The nanobody covers a stretch of an ArsR-type helix-turn-helix protein where helices meet a pair of strands and their neighboring loops. This surface is rich in acidic side chains, interspersed with small nonpolar patches and an exposed tryptophan.

Target sequence: MTTATQPSKAASDDACCSTASEGGLSEEAAEQVASLLKALADPVRLRLYSAIAARGEEVCVCDIPDVGVAQPTVSHHLRKLRDAGLVDCERRGTWVYYWAVPEALNAARDFMSGNAPGA

Starting nanobody: QVQLAESGGGLVQPGGSLRLSCSASGGIDYFSVMGWYRQAPGKQRELVASILMSSTGITNYADSVKGRFTISRDNVEKRVYLEMNNLKPEDTAVYYCNAKKKRRDYWGQGTQVTVSS

Predicted starting complex, target first:
Amino acid sequence: MTTATQPSKAASDDACCSTASEGGLSEEAAEQVASLLKALADPVRLRLYSAIAARGEEVCVCDIPDVGVAQPTVSHHLRKLRDAGLVDCERRGTWVYYWAVPEALNAARDFMSGNAPGA
Amino acid sequence: QVQLAESGGGLVQPGGSLRLSCSASGGIDYFSVMGWYRQAPGKQRELVASILMSSTGITNYADSVKGRFTISRDNVEKRVYLEMNNLKPEDTAVYYCNAKKKRRDYWGQGTQVTVSS
């Protein structure tokens, strides 16, 4: 029987011997991805983000669907999404317009697919 | 109205290093994403590296440059840099600064990078 002498497939396929990039994310990349995920780790922010992203283009803050919280709380959540880079905004007169930044999710997508950015 | 200006290109031997710099009229804080693309003769323009302009600073790289190139920004000088190390002949191209706002792209004029012995 050939190849029984290979290190057991279990040893080379163990979690500690994963075929993903050895060592996983760098400290800097982990901080960046974690910051992004923290911004999304809130049901209100997820609903706000999904509503903005579903538009495919910009949306006036006045047209963002009611997510069951008061307006000052909505502004707080939108700021957290913007600080994370998940959305961006621009003031036009008295109104503020928001749009999603799809590039912000690239690092998280790459991490989940095993293409995590290296240093 | 928006104008991007690149600098730092040139001729370098294989294994050498270059640092590209990009600035924007009115500063870089306006944009959501900035980055670098390159186009070799007879090829399509391709992404080299990008950086989110948010405080998270998330970066992305083409597979062909990972581990050799580093994108960064300097909030004091209002510039985005591409550090290119261990350059190879296949890195020869015109390098373009790119900036994105509201899914619009803004481009610089390009700077030539030539890697030749």

Every binding outcome here is a prediction drawn from computer models of the complex, and neither structures nor outcomes are measured. Residues are numbered sequentially along each chain, without an antibody numbering scheme.

The starting binder, our first lead, uses CDR1 to reach the target's D88, V101 and E103. CDR2 lies against the helices around target Q32 and A84, while CDR3 sets lysines beside target D88, E90 and W99. Each mutant is built on the current lead and compared with it.

We begin with Y30->V in CDR1 and R103->P in CDR3. Y30 only grazes target D88 and E90, and R103 grazes target G56 and P102. In predicted binding, the pair is neither a gain nor a loss, and the lead stays. V30 has no steady contact, and P103 brushes target E58 and R92. Binder K102 loses its salt bridge to target E90, but S32 and K102 gain hydrogen bonds, which may compensate.

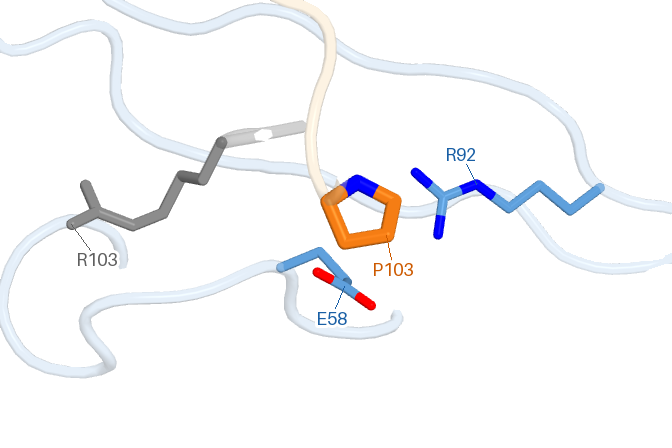
R103->P near target E58 and R92, with the old binder laid onto the new pose, the old side chain gray, the new one orange and target residues blue. In every panel, a dashed line is a polar contact in that particular model; a bond that most other predictions lack is treated as absent in the text.

Next come S54->A in CDR2 and K102->R. S54 skims target R82 through G85, while K102 pairs with target E90 and rests on W99, near the like-charged R92. The mutant behaves in the model as a binder equivalent to the current lead, and is set aside. A54 remains peripheral. R102 adds a salt bridge to target E58, but an exposed ion pair may earn little after displacing water.

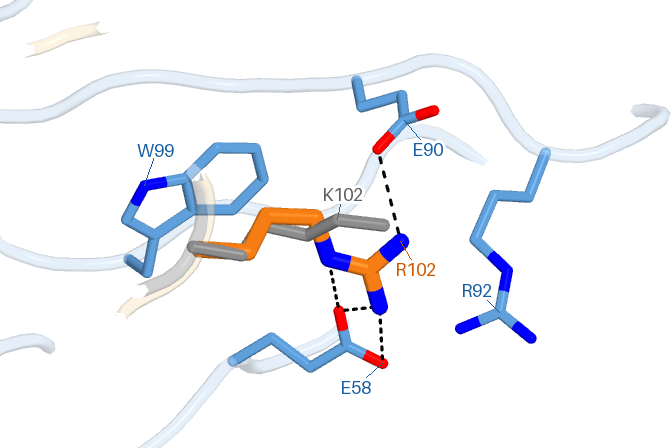
K102->R with target E58, E90, R92 and W99.

S32->L is paired with S54->R. In CDR1, S32 hydrogen-bonds to target D88 and lies against V101, whereas S54 makes only glancing contact. This variant is one to drop, as it is predicted to bind worse. The model finds no reliable pose, so there are no new contacts to read. Leucine cannot replace the serine's hydrogen bond, and either larger side chain might crowd the interface.

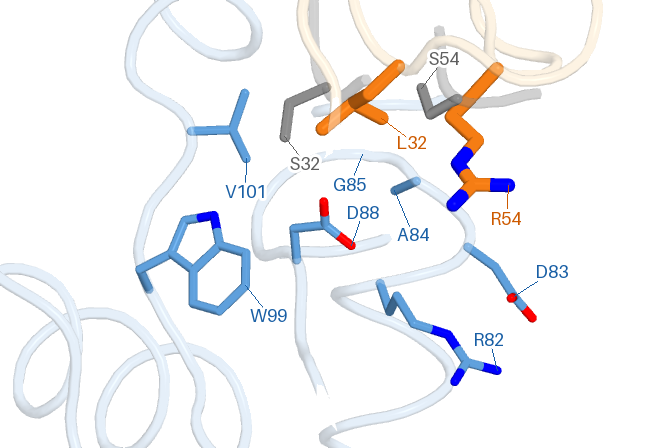
S32->L and S54->R with target R82 through G85, D88, W99 and V101.

Another mutant combines S32->G, at the serine bonded to target D88, with V33->F, whose valine leans on target E103. Predicted binding is diminished, and the lead stands. The binder's placement becomes uncertain. Glycine lacks the hydroxyl, and phenylalanine may be too large for the valine's place.

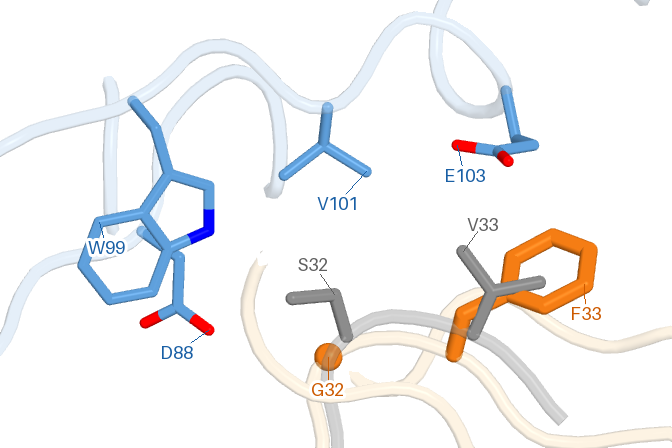
S32->G and V33->F with target D88, W99, V101 and E103.

S32->F alters the same serine, together with I58->N in CDR2, where isoleucine packs against target Q32 and L36. In computed binding, this is a large step backward and is discarded. No dependable complex emerges. Plausibly both sites suffer, one losing a hydrogen bond and the other its nonpolar packing.

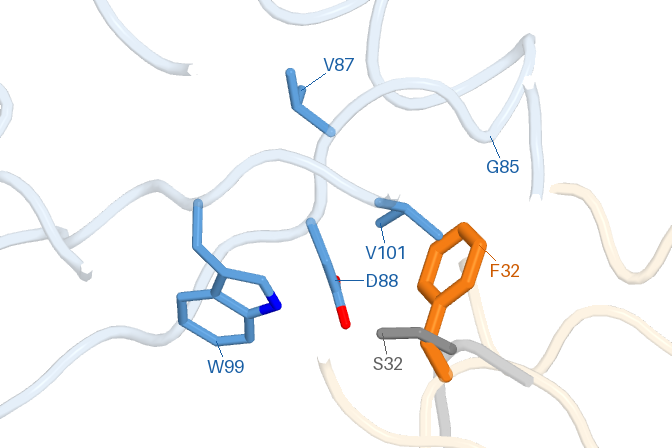
S32->F with target G85, V87, D88, W99 and V101.

S32->G returns alongside S55->T. These serines hydrogen-bond to target D88 and the backbone of target D83, respectively. The mutant behaves as a compromised binder in the prediction and is not kept. Its pose is unresolved. Threonine retains a hydroxyl, so suspicion falls on position 32, although that substitution is not tested alone.

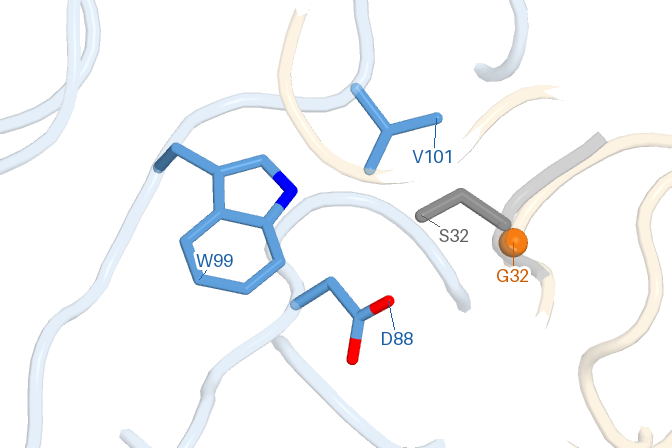
S32->G with target D88, W99 and V101.

Within CDR2, T56->L joins I58->V. T56 touches target A84 and hydrogen-bonds to its backbone, and I58 lies on target Q32 and L36. This variant is a keeper, predicted to bind far better, and becomes the current lead. L56 packs against target S35 and A84 and forms a backbone-to-backbone hydrogen bond with D83, while V58 still touches Q32. Binder S54 now bonds to the target's D83 backbone and T59 to its Q32, though binder K101 loses its salt bridge to target D88. Enlarging one side chain while trimming the other seems to seat the loop better.

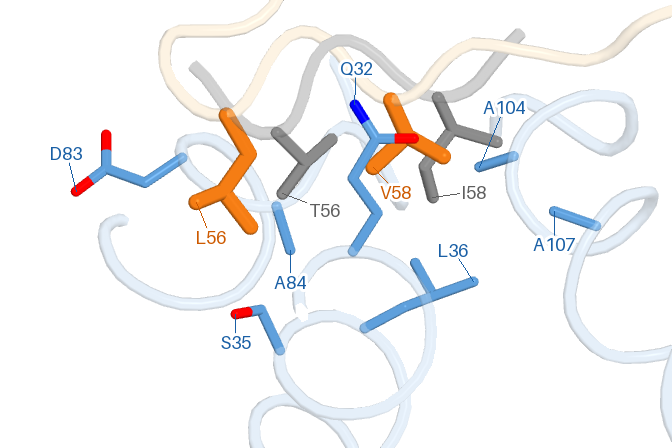
T56->L and I58->V with target Q32, S35, L36, D83 and A84.

On this lead, T59->S is combined with R103->T. T59 bonds to target Q32 through both backbone and side chain, and R103 now bonds to the backbone of target G56. Computed binding is preserved, so the lead is unchanged. S59 keeps only the backbone bond, T103 just grazes G56, and binder K101 regains its salt bridge to target D88. The lost bonds appear either modest or offset.

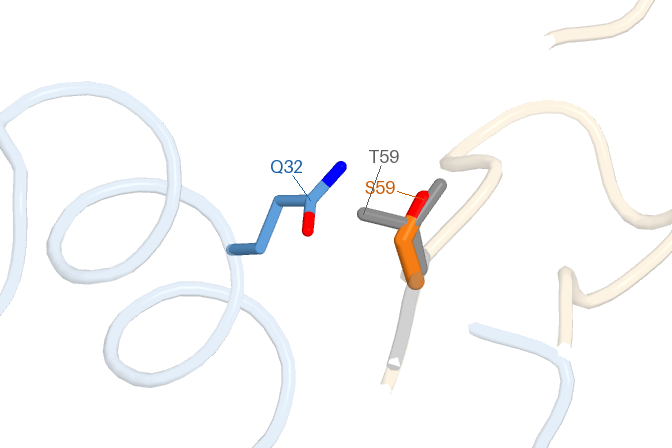
T59->S with target Q32.

In CDR3, K101->L accompanies K102->H. Both lysines rest on target W99, and K102 also pairs with target E58, close to R92. For predicted binding, this is a step backward and is left behind. Both replacements still touch W99, and H102 packs on target E57 and E58 and hydrogen-bonds to the latter. Removing both positive charges beside an acidic surface may be the cost, though binder S54 also loses its bond to target D83.

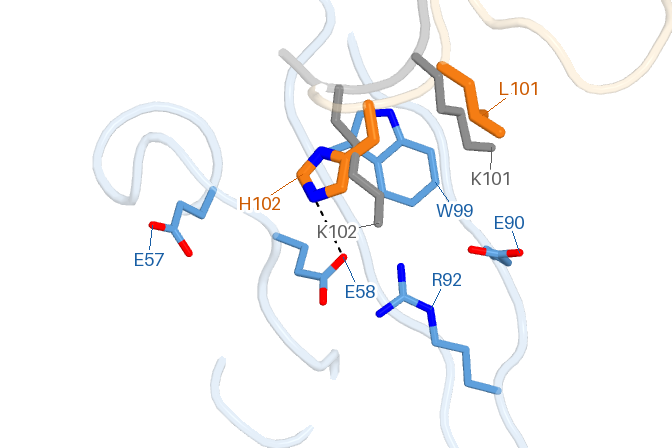
K101->L and K102->H with target E57, E58, E90, R92 and W99.

L52->F and R103->Y change a CDR2 leucine lying on target G85 and A104 and the arginine bonded to target G56. The mutant is modelled as a severely compromised binder and is rejected. It yields no trustworthy pose. A rigid ring may fit poorly against those small target residues, but the tyrosine could also contribute.

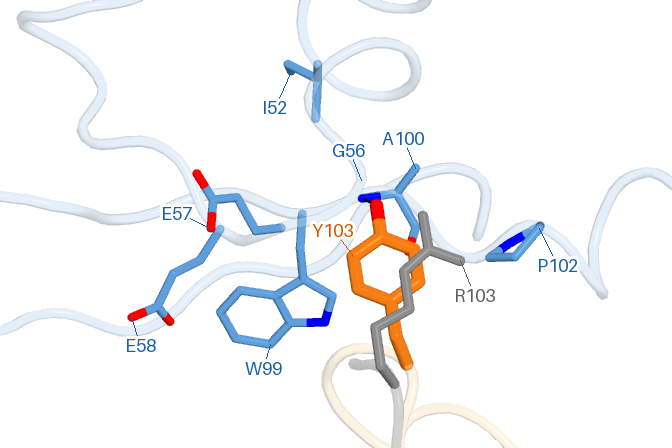
R103->Y with the target's G56, E57, E58, W99 and P102.

L56->V comes with T59->H. L56 covers target S35 and A84 and bonds to the D83 backbone, while T59 holds target Q32. This variant is dropped, with far worse binding predicted. V56 retains only S35, and H59 still bonds to Q32 but no longer through its backbone. Binder S54 also lets go of target D83. The shorter valine probably cannot span leucine's patch, and either substitution could unseat the loop.

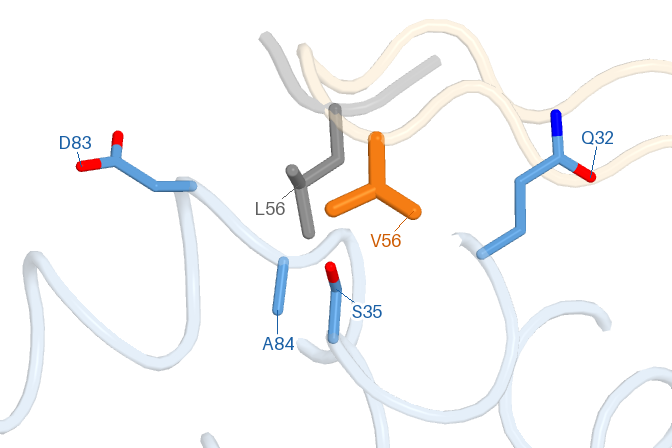
L56->V with target Q32, S35, D83 and A84.

S54->Q and R103->V replace residues that hydrogen-bond to the target backbone at D83 and G56, respectively. Predicted binding is sharply diminished, and the lead holds. The model cannot settle on a placement. Since position 103 has accepted proline and threonine, the longer side chain at 54 is the likelier cause.

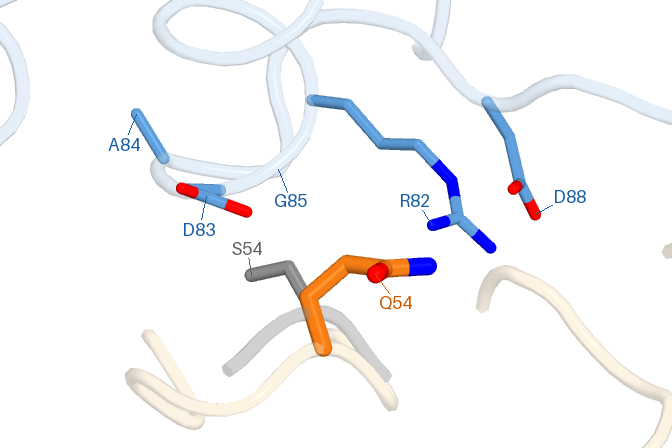
S54->Q with target R82 through G85 and D88.

L52->Y and V58->Y put rings where leucine meets target G85 and A104 and valine meets target Q32. In modelled binding, the pair is a major step backward and is not retained. No convincing pose is found, perhaps because CDR2 lies too close to the helices to accommodate this bulk.

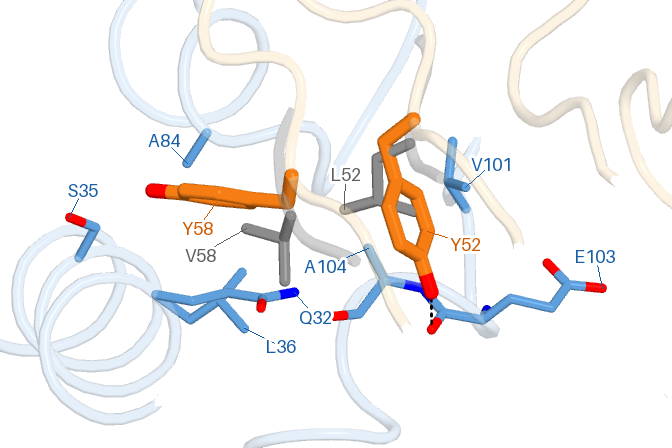
L52->Y and V58->Y with target Q32, L36, A84, E103 and A104.

S32->H is tried with S54->A. In the current lead, S32 hydrogen-bonds to target D88 and W99 and touches V101, while S54 bonds to the target's D83 backbone. The mutant behaves computationally as a badly compromised binder and is discarded. Its pose is again uncertain. Histidine may be too large for the serine's niche. Alanine at 54 was tolerated earlier, but that serine then had no hydrogen bond to lose.

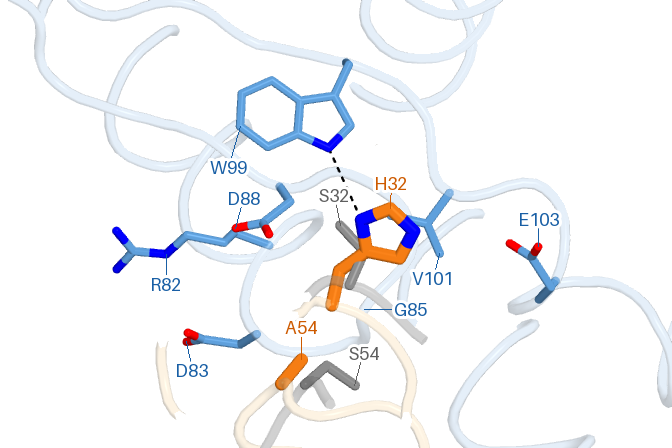
S32->H and S54->A with target D83, G85, D88, W99 and V101.

S55->E is paired with K101->R. S55 hydrogen-bonds to the backbone of target D83, and K101 lies on target W99. This variant is a keeper, expected to bind better, and becomes the current lead. R101 stays on W99 and forms a salt bridge with target E90, which suits arginine's long reach and flat charged tip. E55 sits near the like-charged D83, a contact that does not explain the gain, and the two effects cannot be separated.

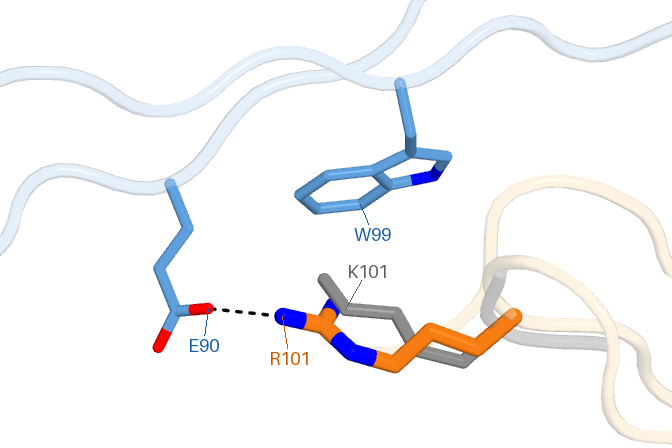
K101->R with target E90 and W99.

L52->I then joins K102->Y. L52 rests on target G85 and A104, while K102 touches target E57 and W99 and pairs with E58, near R92. Predicted binding is enhanced, and both substitutions carry forward. I52 adds contact with target E103. Y102 packs against target E57, E58 and W99 and hydrogen-bonds to the E58 backbone, without placing a positive charge beside R92. These gains apparently outweigh the lost salt bridge and a few contacts elsewhere, including the bond from binder S32 to target W99.

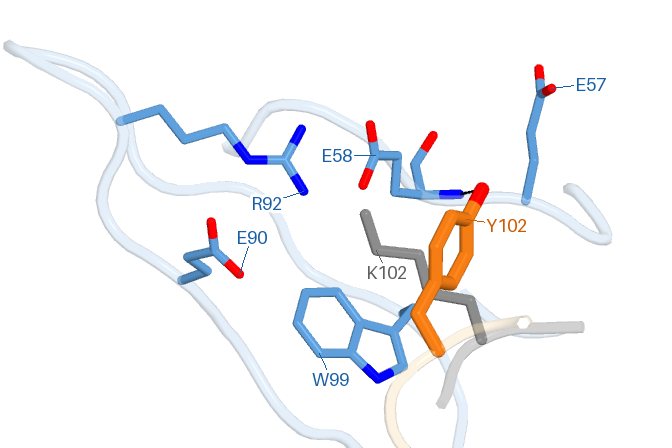
K102->Y with target E57, E58, E90, R92 and W99.

This mutant is the best design overall, with a confidently modelled interface and far better predicted binding than the start. It carries L52->I, S55->E, T56->L, I58->V, K101->R and K102->Y.

Final sequence: QVQLAESGGGLVQPGGSLRLSCSASGGIDYFSVMGWYRQAPGKQRELVASIIMSELGVTNYADSVKGRFTISRDNVEKRVYLEMNNLKPEDTAVYYCNAKRYRRDYWGQGTQVTVSS

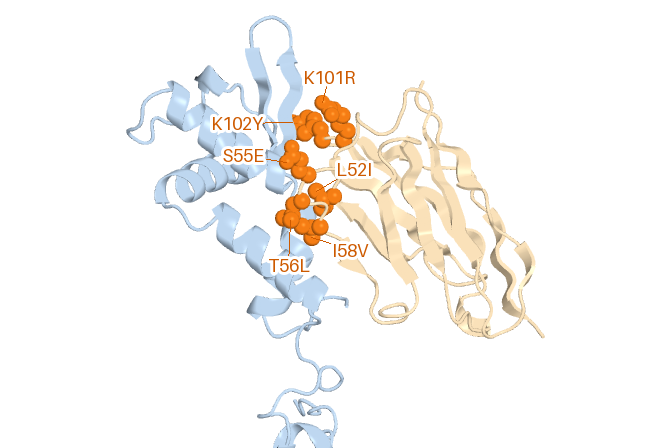
The final complex, with the target pale blue, the binder pale orange and side chains that differ from the start as orange spheres.

Against this target, the predictions favor a closely fitted, largely aliphatic CDR2: binder I52 on target G85, E103 and A104, L56 across target S35, L36 and A84, and a compact V58 on target L36. Hydrogen bonds frame that packing, from binder S54 and the backbones of 55 and 56 to the target backbone around D83, and from binder threonine or serine 59 to target Q32. In CDR1, they favor a small hydroxyl-bearing serine at 32 facing target D88, with V33 beside it. In CDR3, they favor arginine at 101 reaching target E90 and tyrosine at 102, both lying on target W99, while 103 is more permissive.

The models disfavor mutants that replace binder S32, put aromatic rings at 33, 52 or 58, lengthen 54, combine a shorter 56 with a bulkier 59, or remove the charges at both 101 and 102. Because all substitutions come in pairs, each of these preferences remains an inference.